The target is a CBS domain-containing protein from a Candidatus Woesearchaeota archaeon.

Target sequence: MPFNDRMHVWPASGVPRMKTGISVSEAMTKHPITVPPGTNLQTCAQVMLDHHVGSLLVKDGPGVVGIITEQDIVRKAVIKDMVASKTDVDDIMAMDLKVVSPKQDVADAIKLMRDQNIRHLPVVDERGQFTGLITAKDILRIQPELFKLLAEKIEKRK

Starting nanobody, numbered sequentially along the chain: EVQLVESGGGLVQPGGSLRLSCAASGFTISTYVLAWFRQAPGKEREGVSGINTIFGSTYYADSVKGRFTISSDNAKNTVYLQMNSLRPEDTAVYYCARPRGIVDDPDSPESYDYWGKGTLVTVSS

Here is the predicted structure of the unmutated complex.
Amino acid sequence: MPFNDRMHVWPASGVPRMKTGISVSEAMTKHPITVPPGTNLQTCAQVMLDHHVGSLLVKDGPGVVGIITEQDIVRKAVIKDMVASKTDVDDIMAMDLKVVSPKQDVADAIKLMRDQNIRHLPVVDERGQFTGLITAKDILRIQPELFKLLAEKIEKRK
Amino acid sequence: EVQLVESGGGLVQPGGSLRLSCAASGFTISTYVLAWFRQAPGKEREGVSGINTIFGSTYYADSVKGRFTISSDNAKNTVYLQMNSLRPEDTAVYYCARPRGIVDDPDSPESYDYWGKGTLVTVSS
């Protein structure tokens, strides 16, 4: 979903950076659902169903070591006919996590999601501390309201 | 295999300087938080300084602010701790550490999974 080139058009002498006015910390899920390493995929799917979430963080003690999505289960396990009750989340989870800061504008998270072709970003502060998870779903839930507020400001300045 | 190897410790007079190095292998430092901890005899291991290479941000314990500087060289896969204006209370074994993933509490030693063997710094006349 393109957002930068269509959301702000500027005179030829400048190209402004889009800002929604909403921080990542305001939009993020502060208490994402987690499972420990060694959890099988059947249990992961049940947890996703029970909590109405499409992704889980894999947490080993104080550390977030991976993320698994419903899409991962389909694309990495089901298509390969793997037995869900005998396949550990560790075997298919994403471990190369891209992150954003809680202070960044939501537009920055959208850009990173597009550039990296991912839909979920752990939120990590300047000290490296985990603070939450921001997903494309979180952003879409909020973005229409922010877009309306930006339009109101433009009209008032006329 | 993830390894962290500290070097640069030694005996130095009060007011002196040392530069510690932490050479990393088995991973690329550019995507992790790395931290220096220290442990004096009879005391608990405490955080000294850390670097979040993702955002380029650094942090310091209050006791070392203004005297110590953490930095990294991604090409050498190495983190440094420049220690200036050293005091006898800085005497400790200094450890470099890395978490397995993203941490809940970067100040807690329990958040870190990979540790070097440490390098001894002695500040004494």

All structures and binding outcomes described here were predicted computationally, not measured.

## Mutant 1: F55W and I102V

With F55W in CDR2 and I102V in CDR3, predicted affinity fell sharply versus the starting design. F55 had rested against target V100, S101 and V124. I102 had paired its backbone with target V64 and nestled among L97, P122, V124 and F130. The mutant could not be placed reliably. A larger ring may have crowded one hydrophobic patch, or a shorter branch underfilled the other.

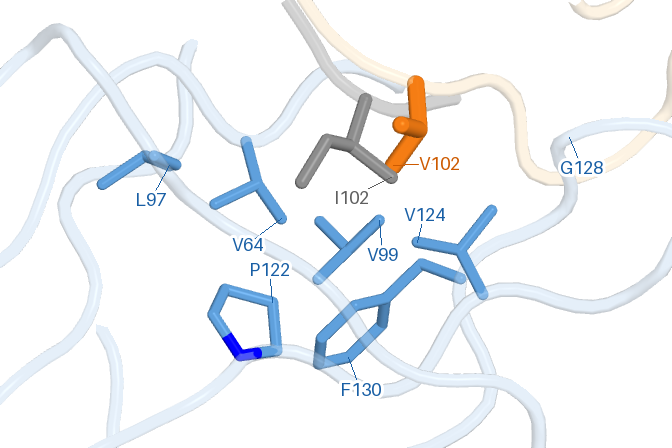
I102V laid onto the starting pose near target V64, V124 and F130, with the old side chain gray, the new one orange and target residues blue. The close-ups each come from a single predicted structure, whose polar contacts are dashed; the description keeps to bonds found in a majority of the models.

## Mutant 2: S57T

S57T in CDR2 favored binding in the model, and this mutant became the current lead. Like serine, threonine touched target E126 and hydrogen-bonded to its backbone. The unchanged contacts do not explain the gain, though threonine's extra methyl group may have steadied the arrangement.

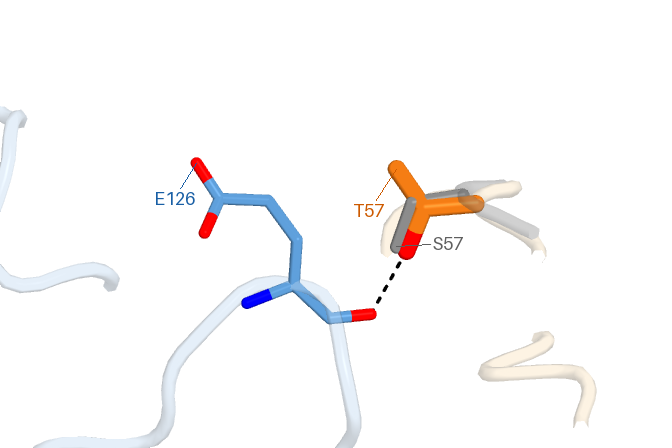
S57T beside target E126.

## Mutant 3: N52F

Putting N52F into the current lead produced a large predicted loss of binding. This CDR2 asparagine had hydrogen-bonded to the backbone of target D125. Phenylalanine, which cannot make that bond, leaned on target V124 and G128, while binder I54 lost touch with target V99. In this setting, the new packing apparently did not repay the losses.

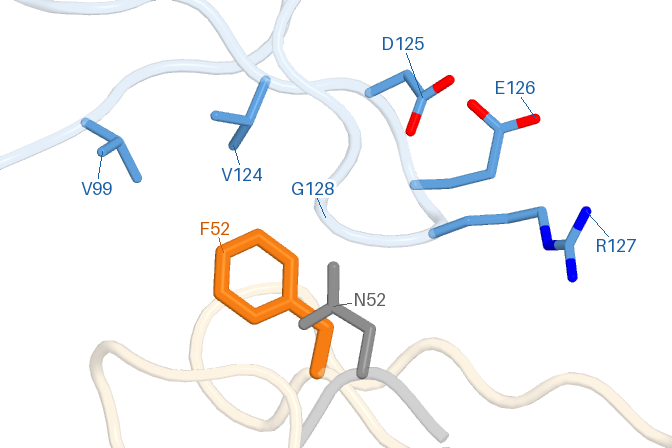
N52F near target V124, D125 and G128.

## Mutant 4: T31K and P106T

Predicted affinity improved over the current lead with T31K in CDR1 and P106T in CDR3, and both were kept. T31 had made no lasting contact, whereas the longer, positive lysine formed a salt bridge with target D96. P106 had lain against target R127 and Q129. Threonine, which unlike proline can donate hydrogen bonds, engaged Q129 through both backbone and side chain.

Elsewhere, binder N52 gained a bond to the target E126 backbone and contact with G128. Binder V103 reached target P62, while binder D104 let go of P62 and its bond to Q129. Either swap could have driven the improvement.

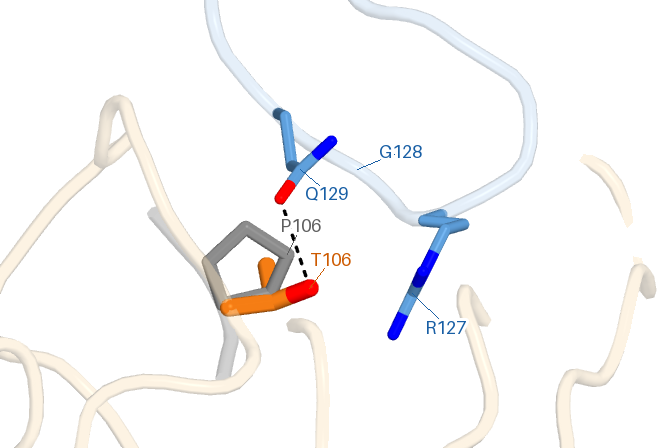
P106T beside target R127, G128 and Q129.

## Mutant 5: Y59H and D105F

Y59H in CDR2 with D105F in CDR3 strongly disfavored predicted binding. Y59 had packed against target R127, and D105 had only grazed target Q129. No dependable complex emerged. Histidine may have offered the arginine a poorer aromatic face, or phenylalanine may have been too bulky at the interface edge.

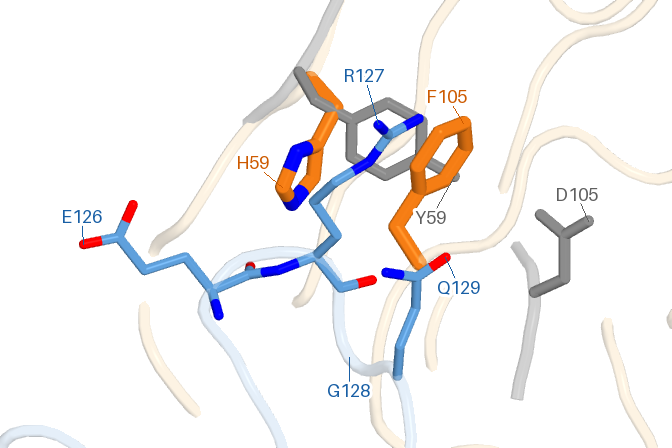
Y59H and D105F overlaid on the lead's pose near target R127 and Q129.

## Mutant 6: D104S and D105I

Were the current lead to take on D104S and D105I in CDR3, the expected result would be a steep loss of binding. D104 had formed a salt bridge with target K59, which short, neutral serine cannot replace. Isoleucine put a greasy branch beside polar target Q129. The mutant's position was uncertain, so the missing charge pair is only a plausible cause.

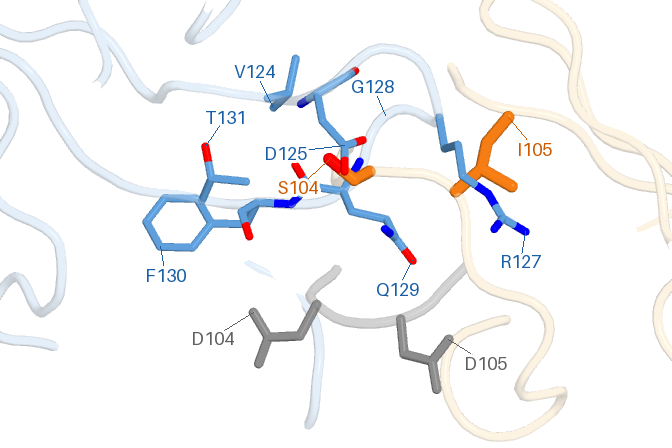
D104S and D105I overlaid on the lead's pose near target Q129 and F130.

## Mutant 7: N52R and D104L

Modelled affinity dropped far below the current lead with N52R and D104L, and no convincing pose was found. N52 had bonded to the backbone of target D125 and E126 and touched R127 and G128. A long, positive arginine may have fitted poorly so near R127. Leucine at binder position 104 again removed the charge that had paired with target K59.

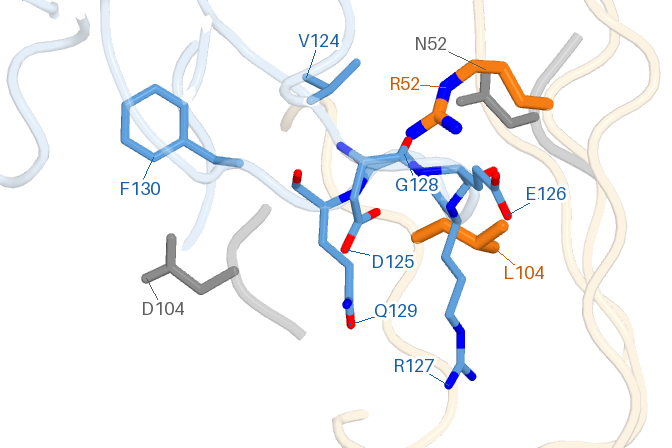
N52R and D104L overlaid on the lead's pose beside target V124 through F130.

## Mutant 8: T106Y and D107E

T106Y and D107E in CDR3 weighed heavily against binding in the prediction. T106 had hydrogen-bonded to target Q129, and D107 had made a salt bridge with target R127. Tyrosine is much bulkier than threonine, and glutamate holds the same charge farther out than aspartate. Either could have upset the fit, but the model gave no trustworthy arrangement to check.

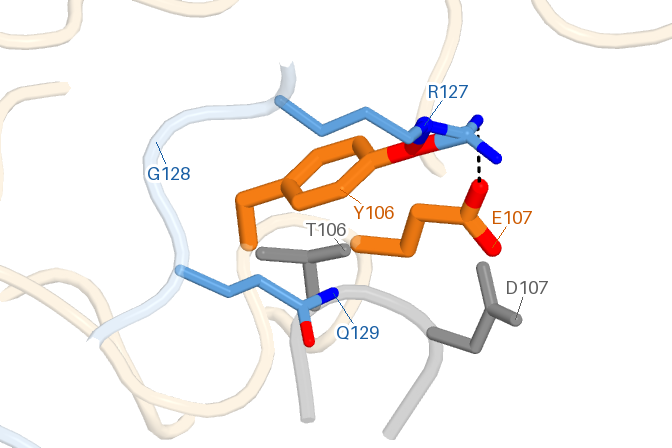
T106Y and D107E near target R127, G128 and Q129.

## Mutant 9: N52W and D105N

Adopting N52W and D105N brought a large predicted loss of binding, with no reliable placement on the target. Tryptophan may have been too large for the space N52 occupied along target D125 through G128. D105N, which removed a charge with little change in shape at a marginal contact with target Q129, seemed the milder swap.

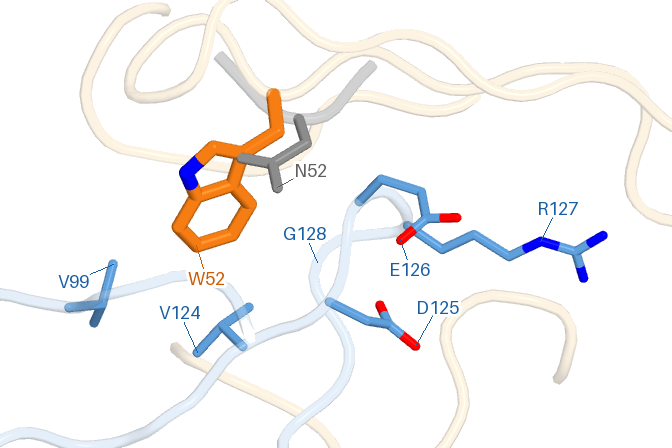
N52W beside target V124 through G128.

## Mutant 10: V33P and F55M

With V33P in CDR1 and F55M in CDR2, computed affinity was greatly diminished. V33 had touched target G128, and proline may have distorted the binder's backbone there. Flexible methionine lacked the flat ring that F55 had laid against target V100, S101 and V124. Without a credible pose, both explanations remained tentative.

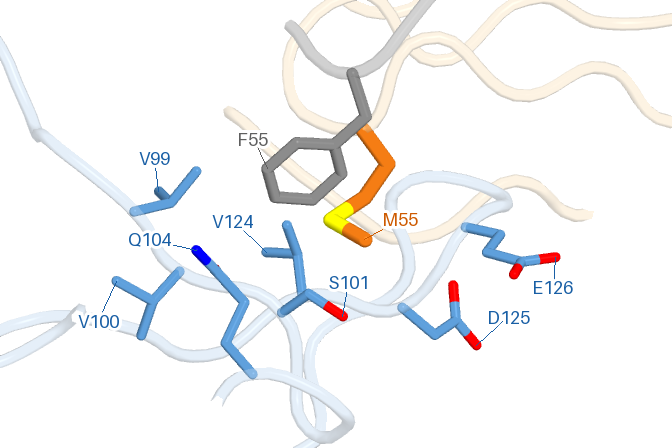
F55M overlaid on the lead's pose near target V100, S101 and V124.

## Mutant 11: I102V and D105L

I102V and D105L in CDR3 were predicted to disfavor binding severely, leaving the complex poorly defined. Valine could in principle keep I102's backbone bond to target V64, but would offer less surface to P122, V124 and F130. Both mutants carrying I102V had now fared badly, although leucine beside target Q129 could also have contributed here.

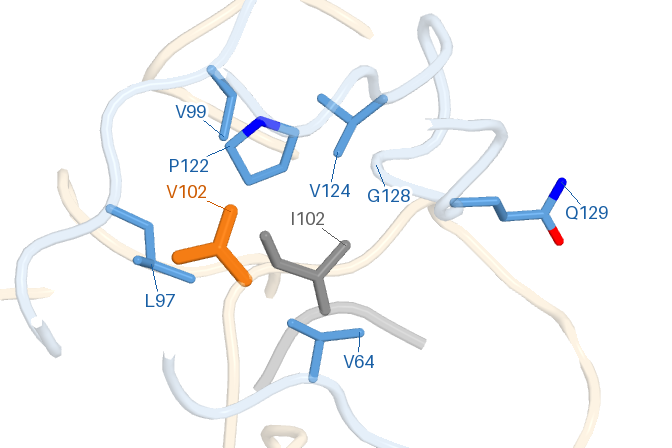
I102V overlaid on the lead's pose near target V64, P122 and V124.

## Mutant 12: T57K and R100W

Giving the current lead T57K in CDR2 and R100W in CDR3 caused a major loss of predicted binding. Lysine replaced the compact hydroxyl group that had bonded to the target E126 backbone. R100 had lain against target V65 and paired with D60, a salt bridge that tryptophan cannot form. Either loss may have mattered, as the mutant found no well-supported binding mode.

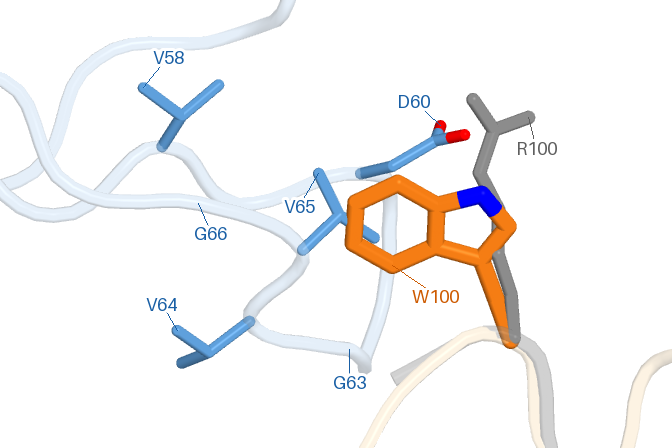
R100W overlaid on the lead's pose near target D60 and V65.

## Mutant 13: N52F and D104E

Predicted affinity rose with N52F and D104E, making this mutant the current lead. F52 gave up asparagine's backbone bonds to target D125 and E126 and packed against V124, R127 and G128. The longer E104 preserved the salt bridge with target K59 and also reached F130. Binder F55 gained contact with target D125.

N52F alone had done badly in an earlier design, so its effect appeared to depend on context. D104E, the intervening T31K and P106T, or their combination may have made the difference.

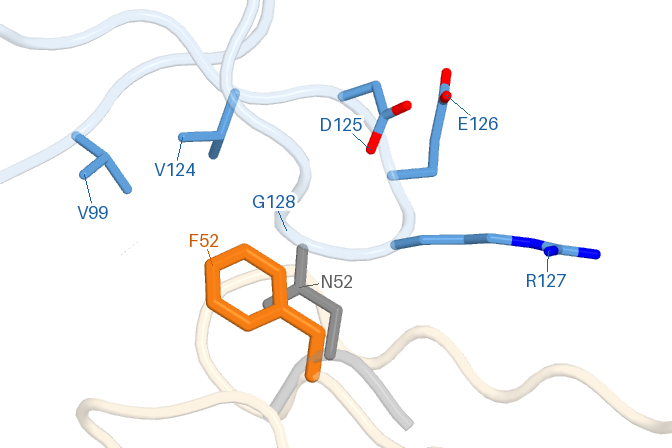
N52F near target V124, R127 and G128.

## Mutant 14: I102A and E104S

I102A with E104S in CDR3 strongly disfavored modelled binding, and the pose became unreliable. Alanine removed most of the side chain that had met target P122, V124 and F130. Serine gave up the charge facing target K59 and the length that had reached F130. The outcome fitted a need for bulk at binder position 102 and an acid at 104, without separating the two.

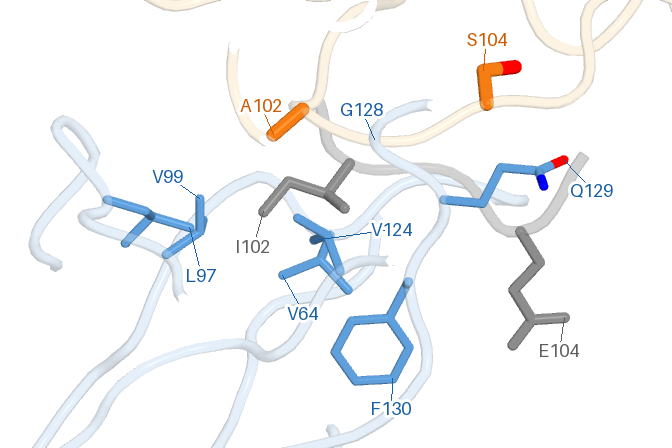
I102A and E104S overlaid on the lead's pose near target V64, V124 and F130.

## Mutant 15: T53L and D105N

When the binder took on T53L in CDR2 and D105N in CDR3, predicted binding improved, and both swaps were kept. Neither threonine nor leucine at position 53 made steady contact with the target, and N105 only brushed target Q129, as aspartate had. Binder F55 newly touched target V99, hinting at a small shift in CDR2, but the swapped residues' own contacts do not explain the gain.

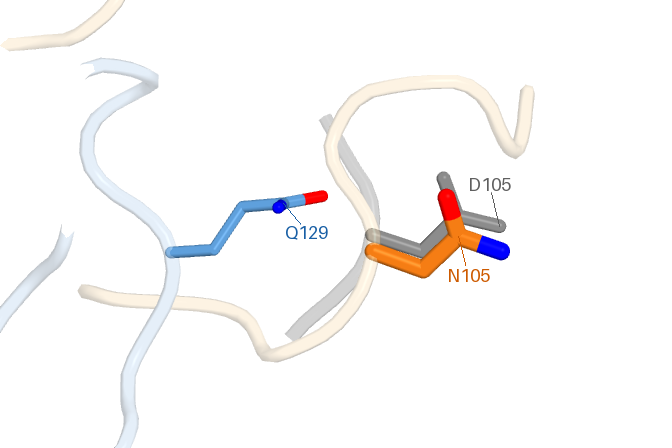
D105N beside target Q129.

## What the predictions favor

Mutant 15 was the best design overall, carrying T31K, N52F, T53L, S57T, D104E, D105N and P106T. Its modelled interface was confident, and its predicted binding was far better than that of the starting design.

Final sequence: EVQLVESGGGLVQPGGSLRLSCAASGFTISKYVLAWFRQAPGKEREGVSGIFLIFGTTYYADSVKGRFTISSDNAKNTVYLQMNSLRPEDTAVYYCARPRGIVENTDSPESYDYWGKGTLVTVSS

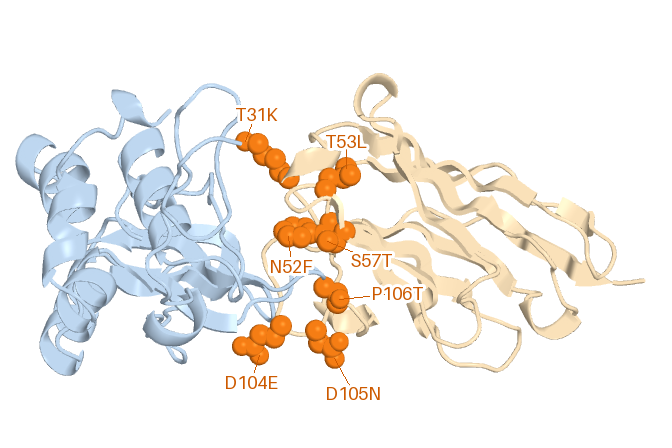
The final complex, with the target pale blue, the binder pale orange and side chains that differ from the start as orange spheres.

The predictions favored a hydrophobic center around target V99, V124 and F130, covered by binder F52, I54, F55 and I102, with F52 succeeding only in the later context. Backbone bonds from binder I102 and V103 to target V64 and F130 anchored CDR3.

Around that center, they favored complementary charges: binder K31 with target D96 (despite the like charge of target K98 nearby), R100 with D60, E104 with K59, and D107 with R127. Compact threonines at binder positions 57 and 106 suited target E126 and Q129, and binder Y59 supplied an aromatic face for target R127.

The predictions argued against shrinking binder I102, removing the acid at 104, replacing F55, or placing arginine or tryptophan at 52 or large hydrophobic residues at 105. These swaps were all tested in pairs, so the warnings are inferences about each position.